Designing an antibody Fv against fungal NADH dehydrogenase [ubiquinone] 1 beta subcomplex subunit 7

Target sequence: MSVPATQATESEMAKARLPIEYRDVCSKMLISLNKCRGETFYLPWKCENERHEYEKCQYDDFKRRAAAKKAQDEE

Starting design, with VH and VL each numbered sequentially: VH: QVQLVESGGGVAQPGRSLRLSCAASGFSRTDDMLHWVRQAPGKGLEWVAGIFVLIPFTYYTDSVKGRFTISRDNSRSTLYLDINSLRAEDTAVYYCARTDLWSPFDALDLWGLGTLVTVSS VL: DIQVTQSPSSLSAFVGDRVTITCRASQGIGFSVNWYQQKPGRAPKLLISSAFIPHRGVPSRFTASGSGTHFTLTISSLQPEDFATYYCQQGKGEPHSAFGGGTKVDIK

Co-folded model of the target and the binder:
């Protein structure tokens, strides 16, 4: 089974040295974002596309979890 | 325990200069960007200047360009703000703050307690 | 320049109330809004990054949402320790930070 397009493999997360709290379904997007940030000296106005993709992934995951909790509470 | 402690505030006349200091402790030398943010009495927050810890990259809000200089002494783990040609509108509490570069977010996640600068004749 | 405007500038509420604070940007900024809490005589504290992501240790009663130009911070059940001034901050422009004017939340 393939991992979701937004999630990195365990090997990729280890190579990127992602902190444990960021090893989620959006980890591949975070790796791409952090690569861009390092290349642009962590300037806050850089990496707009990579940041958007990471934040969109996190937002979609947040909505998915909220919908699942609402369905659970209504049972 | 990461801490930021500001000092150097006080009363000054217009046209004079002050140096503010921010002592940083518990920081990794590679992991943070440091900032000054000020707040005039009864007013909101205004970002003033920022400095990257390991590279000579500084930037300023337009209203202070040419008058303020942000700098860092790595050997003493100290951030400075040199405030020259002081004006009455520079009266504010000055906060030192950081962006944690290990975090994917560009927010100011740690703040000092602030130091008050009062400019009056 | 990207300006942010908060509303209301102040509000009064009872403990247990649900409060919502709004931040509007002058142009689209994606998710690039942070929220801070500041108590009188104290430094600000980070509450929310990237429009909706709570900072570590922030109570679950604080939620936020929005994208583009319209952003909200909601406190679902106001507690005594939540009476403070709240600021939004846009993070997209240069220089980095433009703060909103703040929203003071007082005891009714």
């Amino acid at each position: 089974m393939s991992v979701p397009a937004t999630q990195a493999t365990e090997s990729e997360m280890a190579k990127a040295r992602l902190p444990i709290e960021y090893r989620d379904v959006c980890s591949k997007m975070l790796i791409s974002l952090n690569k861009c940030r390092g290349e642009t000296f962590y300037l806050p106005w850089k990496c707009e596309n990579e940041r958007h993709e990471y934040e969109k992934c996190q937002y979609d995951d947040f909505k998915r979890r909220a919908a699942a909790k609402k369905a659970q509470d209504e049972e | 325990q990461v801490q930021l402690v500001e000092s150097g505030g006080g009363v000054a006349q217009p046209g004079r200069s002050l140096r503010l200091s921010c002592a940083a402790s518990g920081f990794s030398r590679t992991d943070d960007m440091l900032h000054w943010v000020r707040q005039a009495p009864g007013k909101g927050l205004e970002w003033v200047a920022g400095i990257f810890v390991l590279i000579p990259f500084t930037y300023y809000t337009d209203s202070v360009k040419g008058r303020f200089t942000i700098s860092r002494d790595n050997s003493r783990s100290t951030l400075y703000l040199d405030i020259n040609s002081l004006r009455a509108e520079d009266t504010a509490v000055y906060y030192c703050a950081r962006t944690d570069l290990w975090s994917p977010f560009d927010a100011l996640d740690l703040w000092g307690l602030g130091t008050l600068v009062t400019v009056s004749s | 320049d990207i300006q942010v405007t908060q509303s209301p500038s102040s509000l009064s509420a009872f403990v247990g109330d649900r409060v919502t604070i709004t931040c509007r940007a002058s142009q689209g900024i994606g998710f690039s809004v942070n929220w801070y809490q500041q108590k009188p005589g104290r430094a600000p504290k980070l509450l929310i990054s990237s429009a909706f992501i709570p900072h570590r240790g922030v109570p679950s009663r604080f939620t936020a949402s929005g994208s583009g130009t319209h952003f909200t911070l909601t406190i679902s059940s106001l507690q005594p320790e939540d009476f403070a001034t709240y600021y939004c901050q846009q993070g997209k422009g240069e220089p980095h930070s433009a703060f909103g004017g703040g929203t003071k939340v007082d005891i009714k």

All structures and binding outcomes here come from computed models of the complex, not from measurements.

Step 1. VH I55R, in CDR-H2, ranks about level with the starting design. Ile55 rests against Phe41 in a loop of the target, and arginine keeps that contact, presumably using the hydrocarbon part of its long side chain. Its charge finds no partner, and nearby VH Phe57 loses its contact with target Trp45. The starting design remains the parent sequence.

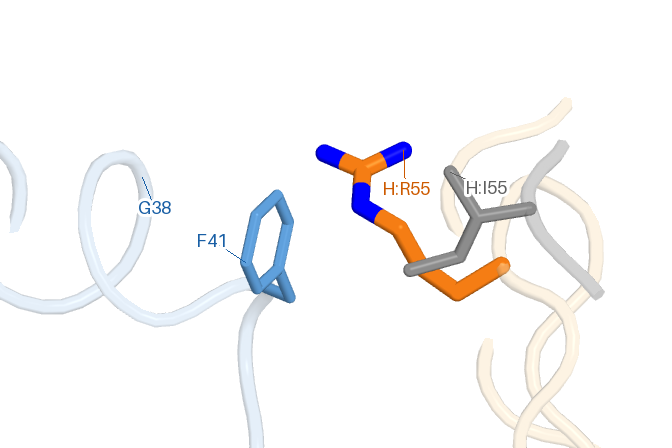
VH I55R beside target Gly38 and Phe41, with the old side chain in gray, the new one in orange and target residues in blue. Dashes in these pictures mark polar contacts in a single prediction; the text follows the consensus of the predictions, so the two can differ.

Step 2. VH F105I, in CDR-H3, is predicted to be tolerated, with no gain. Phe105 only grazes target Tyr22, Arg51 and Tyr54, and isoleucine is just as loosely placed by Arg51 and Glu55. VH Trp102 picks up target Pro19, while VH Pro104 loses Tyr22 and VH Phe57 loses Trp45. The ring seems to contribute little in this pose, and the parent sequence is unchanged.

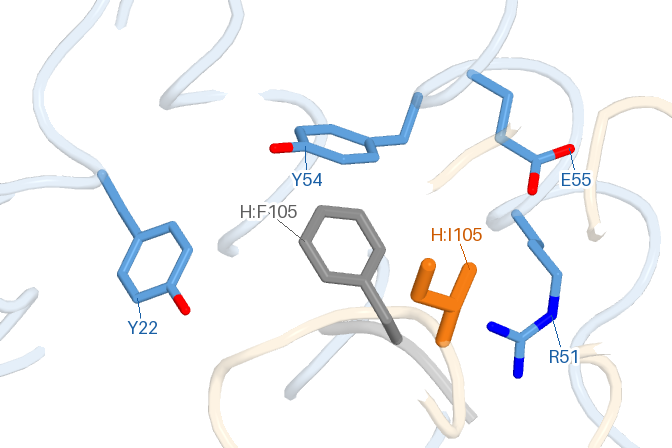
VH F105I with target Tyr22, Arg51, Tyr54 and Glu55.

Step 3. VH Y59S leaves predicted binding essentially where it was. This CDR-H2 tyrosine just brushes target Pro44, and the shorter serine makes no lasting contact. Elsewhere, VL Ser50 stops pressing against target Glu55. Trimming a large side chain probably costs little when it lies at the rim of the interface. The mutation is not kept.

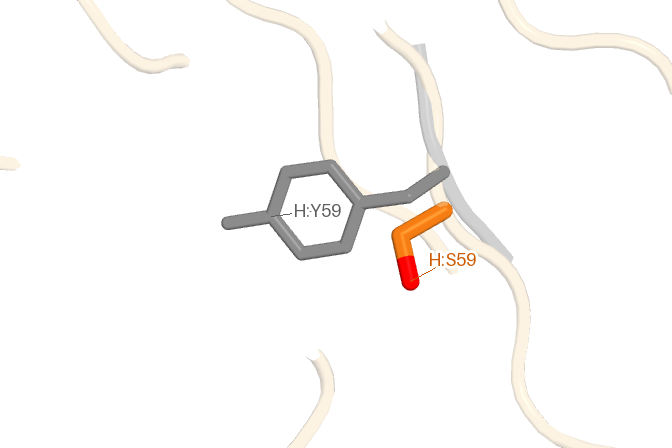
VH Y59S, with the old binder overlaid on the new pose and no target residue near enough to draw.

Step 4. With VH F57I, also in CDR-H2, the ranking hardly moves. Phenylalanine lies across target Leu43 and Trp45, whereas isoleucine reaches only Leu43. The smaller hydrophobic group appears to be enough, which suggests that the Trp45 contact is dispensable. Phe57 stays.

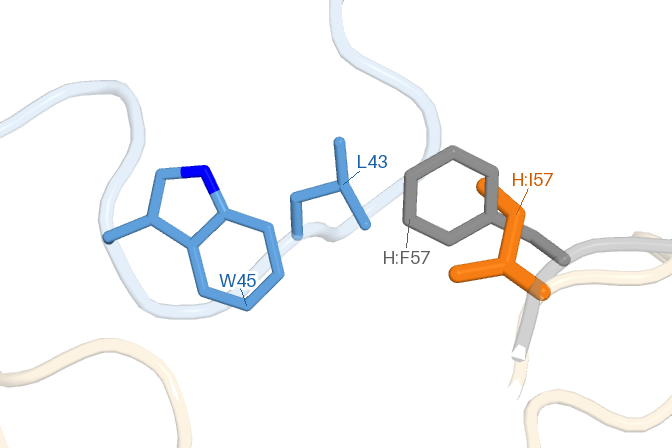
VH F57I with target Leu43 and Trp45.

Step 5. VH F52Q ranks much like the parent sequence. Phe52 in CDR-H2 sits against target Tyr42, and glutamine preserves this contact while its amide adds a hydrogen bond to the Tyr42 backbone. VH Trp102 gains target Leu18, Pro19 and Tyr22, but VH Pro104 gives up Tyr22 and VL Ser50 no longer leans on Glu55. The gains and losses may simply cancel, and the mutation is set aside.

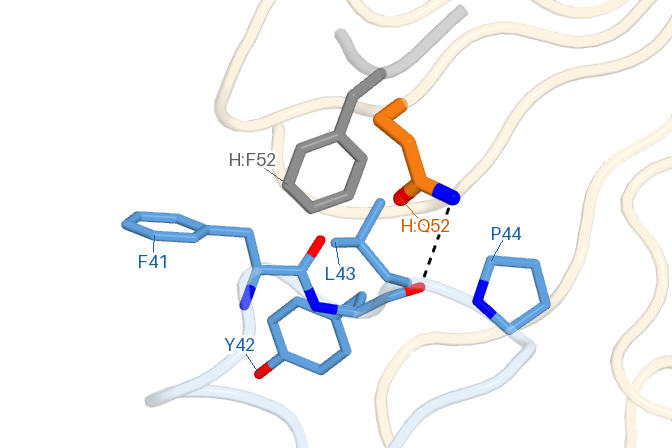
VH F52Q beside target Phe41, Tyr42, Leu43 and Pro44.

Step 6. VL E94A, in CDR-L3, is predicted to bind neither more tightly nor more weakly. Glu94 lies against target Trp45 without forming a salt bridge, and alanine contacts the neighboring Pro44 instead. One nonpolar contact replaces another, and the negative charge does not appear to be needed. The parent sequence carries on as it is.

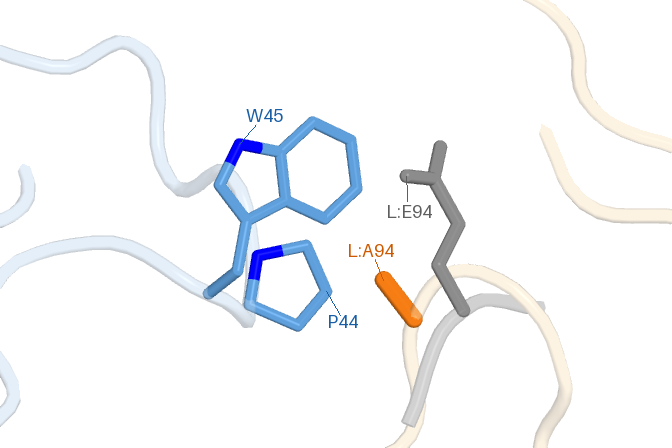
VL E94A near target Pro44 and Trp45, with the old binder overlaid on the new pose.

Step 7. For VL K92R, the prediction is no real change. Lys92 in CDR-L3 forms a salt bridge with Glu48 on a target helix. Arginine keeps the bridge and fits more closely against the glutamate. Either positive side chain seems able to do this job, so lysine stays.

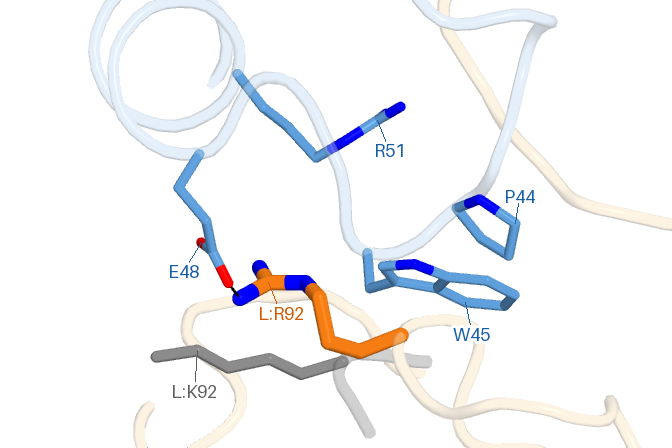
VL K92R with target Pro44, Trp45, Glu48 and Arg51.

Step 8. VH L101Y, in CDR-H3, is predicted to be tolerated but no better. Leu101 contacts target Tyr42 and hydrogen bonds through its backbone to Arg37. Tyrosine retains both interactions and adds a hydrogen bond to Tyr42 and a backbone one to Asn34. Around it, VH Tyr59 meets target Pro44, VH Trp102 meets Ala16 and VH Asp100 hydrogen bonds to Tyr22, which VH Pro104 releases. The contacts do not explain why this richer network brings no gain. Leucine is retained.

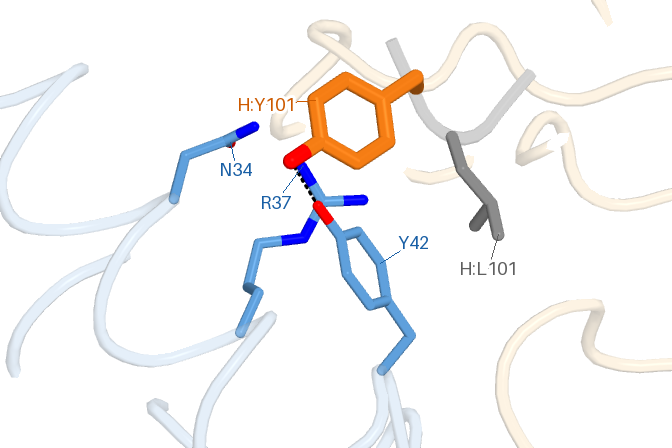
VH L101Y with target Asn34, Arg37 and Tyr42.

Step 9. VH T30S makes no appreciable difference to the ranking. Neither threonine nor serine at this CDR-H1 position stays in contact with the target, so removing a methyl group has little to act on. The starting design is still the parent sequence.

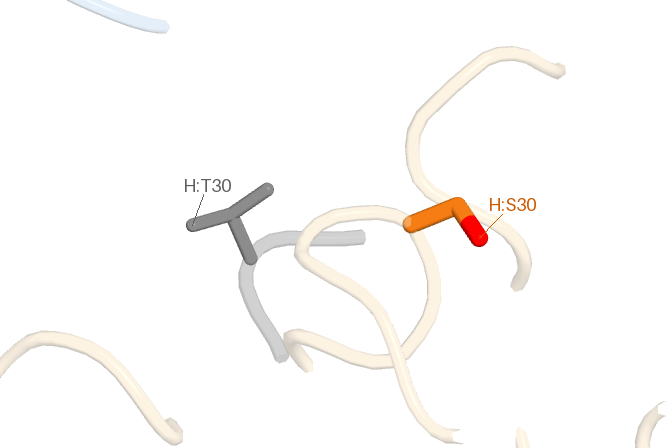
VH T30S, with the old binder overlaid on the new pose and no target residue within drawing range.

Step 10. VH S103N, in CDR-H3, is predicted to bind far more tightly. Ser103 makes a backbone hydrogen bond to target Arg37, while asparagine settles against Tyr22 instead. VH Asp100 now also lies against Tyr22 and hydrogen bonds to it, despite approaching the like-charged Glu21. VH Pro104 leaves Tyr22, and VL Ser50 loses its hold on Glu55.

A plausible reading is that the compact amide helps seat the whole CDR-H3 loop. The Asp100 hydrogen bond is unlikely to be the full reason, since it also appears in step 8. This design becomes the parent sequence.

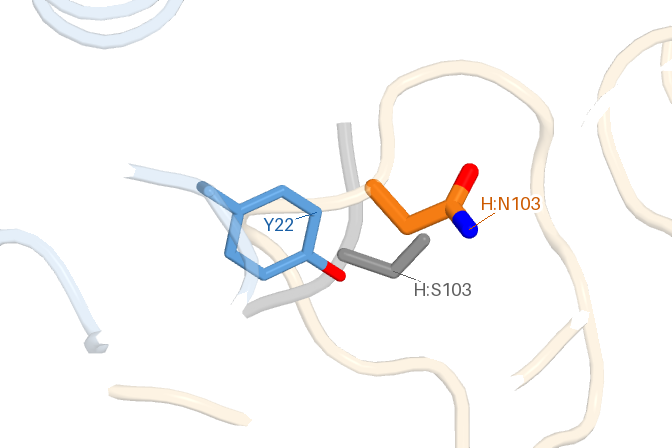
VH S103N beside target Tyr22.

Step 11. VH D106Q, in CDR-H3, ranks on a par with the new parent sequence. Asp106 forms a salt bridge with target Arg51 in the starting design, but has no regular partner once Asn103 is in place. Glutamine only skims target Pro44. Removing the charge therefore probably sacrifices little in this pose, and with nothing gained, Asp106 stays.

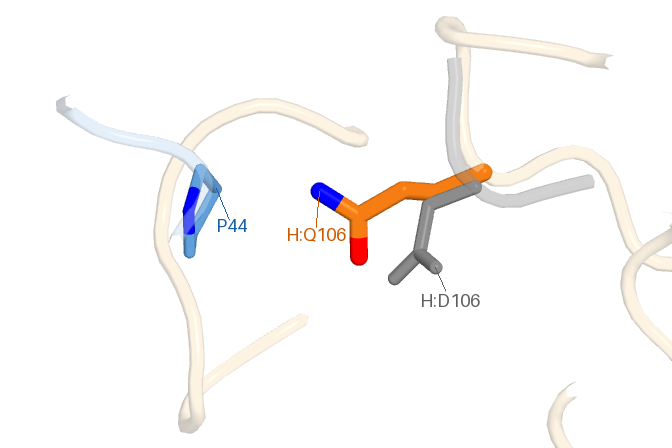
VH D106Q near target Pro44.

Step 12. VH P104L is predicted to be damaging. Pro104 in CDR-H3 nestles among Leu30, Leu33, Arg37 and Tyr54 on the target's helices, with a backbone hydrogen bond to Arg51. Leucine manages only a glancing contact with Arg37, and the pose shifts. VH Phe52 moves from target Tyr42 to Trp45, VH Trp102 meets Tyr42, VH Phe105 meets Leu33, and VH Asp100 loses its bond to Tyr22. Hydrophobicity alone seems insufficient here, perhaps because proline's compact ring both fits the site and constrains the backbone. The mutation is dropped.

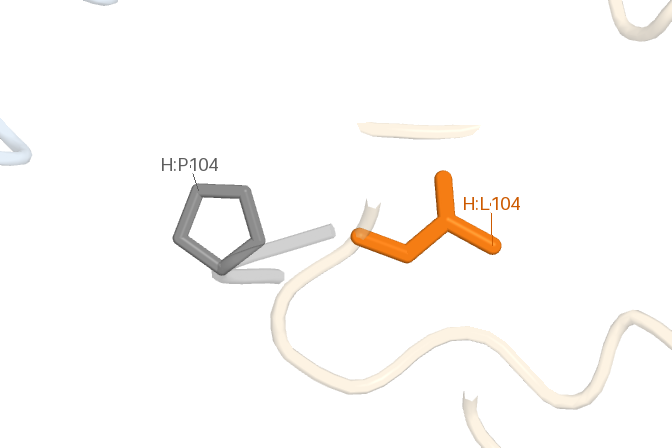
VH P104L, with the old binder overlaid on the new pose and no target residue close enough to show.

Step 13. VH P104D also ranks worse than the parent sequence. Aspartate makes a backbone hydrogen bond to target Arg37, but loses proline's snug fit and its bond to Arg51, and forms no salt bridge with either arginine. The pose shifts, with the same exchanges of partners as in step 12. Since a nonpolar and a charged replacement have similar effects, the likely common cause is the loss of proline's shape and rigidity. Pro104 is kept.

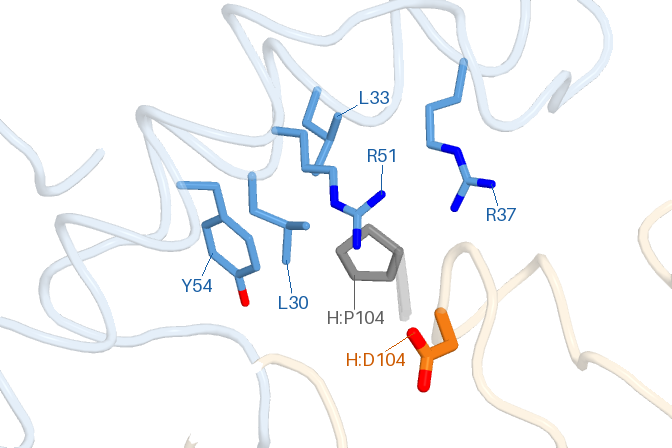
VH P104D with target Leu30, Leu33, Arg37, Arg51 and Tyr54.

Step 14. VH N103F is predicted to bind far more weakly. Like asparagine, phenylalanine lies against target Tyr22, and it adds contact with Tyr54 and a backbone hydrogen bond to Tyr22. VH Asp106 regains its salt bridge with target Arg51, but VH Asp100 loses both its close fit and its hydrogen bond with Tyr22. Reaching Tyr22 from position 103 is thus not enough. The bulky ring may disturb a loop arrangement that asparagine supports and serine does not establish. Asn103 remains.

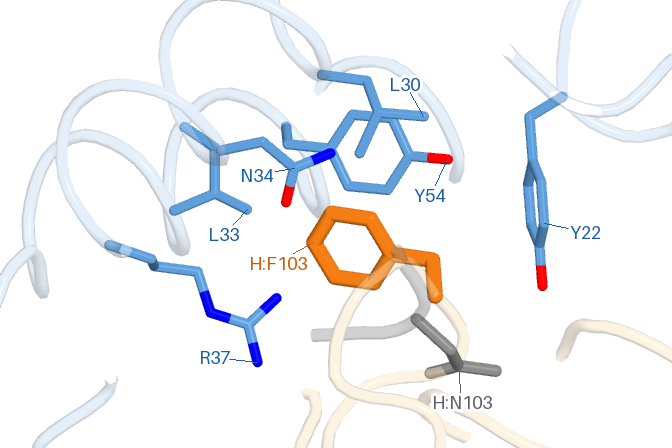
VH N103F among target Tyr22, Leu30, Leu33, Asn34, Arg37 and Tyr54.

Step 15. VL H96R, in CDR-L3, is predicted to be advantageous. His96 has no persistent target contact in the parent sequence, whereas the longer arginine hydrogen bonds to the backbone of target Tyr42. VH Arg29 also gains a salt bridge with target Glu21. In CDR-H2, VH Ile55 picks up Tyr42 and VH Phe57 picks up Phe41, while both Phe52 and Phe57 leave the target's Leu43.

Arginine is well suited to donating hydrogen bonds to exposed carbonyls in a loop. That bond and the accompanying rearrangement apparently outweigh its closeness to the like-charged target Arg37. The mutation joins VH S103N in the parent sequence.

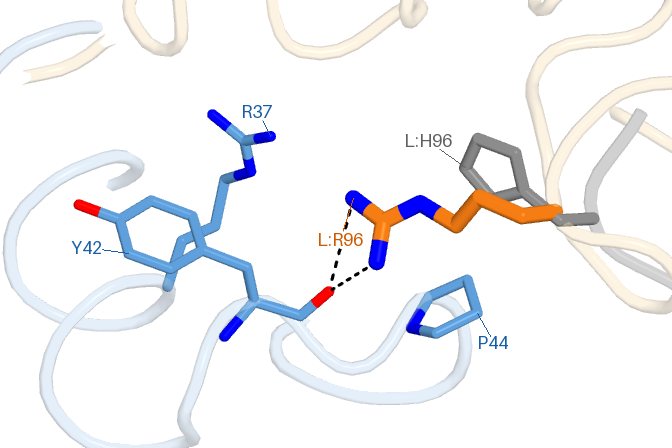
VL H96R with target Arg37, Tyr42 and Pro44.

Step 16. With VL G93I, in CDR-L3, the design ranks worse. Glycine and isoleucine both make only fleeting contact with target Pro44, so the added bulk buys little. VL Arg96 loses its hydrogen bond to the target Tyr42 backbone and VH Ile55 loses Tyr42 as well, although VH Asn103 regains contact with Tyr22. Glycine may allow a backbone shape that positions Arg96, one that a branched side chain would resist. Gly93 is retained.

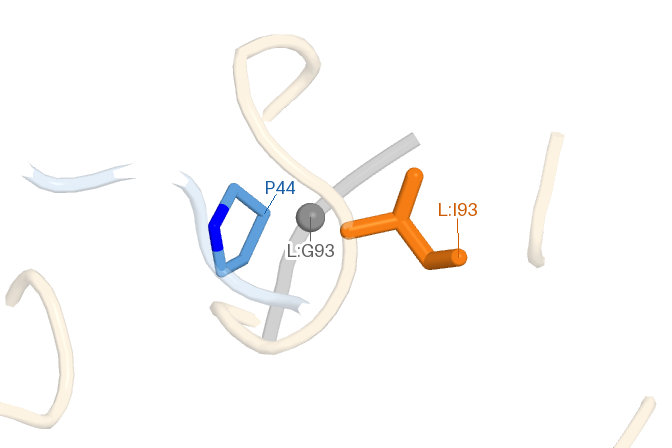
VL G93I near target Pro44.

The best design overall is the one from step 15, carrying VH S103N/VL H96R. It ranks far better than the starting design, and its predicted interface is moderately confident.

Final design: VH: QVQLVESGGGVAQPGRSLRLSCAASGFSRTDDMLHWVRQAPGKGLEWVAGIFVLIPFTYYTDSVKGRFTISRDNSRSTLYLDINSLRAEDTAVYYCARTDLWNPFDALDLWGLGTLVTVSS VL: DIQVTQSPSSLSAFVGDRVTITCRASQGIGFSVNWYQQKPGRAPKLLISSAFIPHRGVPSRFTASGSGTHFTLTISSLQPEDFATYYCQQGKGEPRSAFGGGTKVDIK

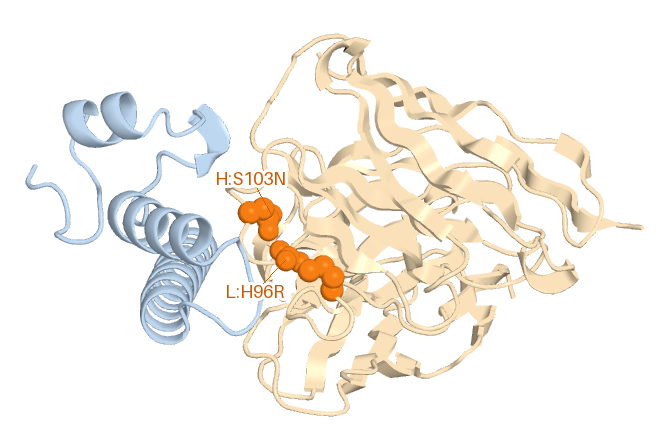
The final complex, with the target in pale blue, the binder in pale orange and the side chains that differ from the start as orange spheres.

The predictions favor a binder whose CDR-H3 sits closely against the target's helices. That means proline at VH 104, fitted among target Leu30, Leu33, Arg37 and Tyr54, and asparagine at VH 103, which may act through loop shape since it has no lasting target contact in the final model. Beside them, VH Asp100 hydrogen bonds to target Tyr22, and VH Trp102 covers a largely nonpolar patch that includes Leu18, Pro19, Tyr22, Leu30 and Ile31, though neither position was mutated.

At the target's Phe41 and Tyr42, the models favor a long hydrogen bond donor, arginine, at VL 96, with glycine kept at VL 93. VH 52, 55, 57 and 101 supply the surrounding contacts, and each tolerates the replacement tried in the starting design. VL Phe31 and Phe52, also untested, lie along the target helix bearing Glu55, Gln58, Tyr59 and Phe62. Salt bridges from VH Arg29 to target Glu21 and from VH Asp106 to target Arg37 complete the modelled interface.

The predictions argue against leucine or aspartate at VH 104, a bulky ring at VH 103 and isoleucine at VL 93. They also caution against judging a mutation by its own new contacts, since a side chain can gain partners while its neighbors lose theirs.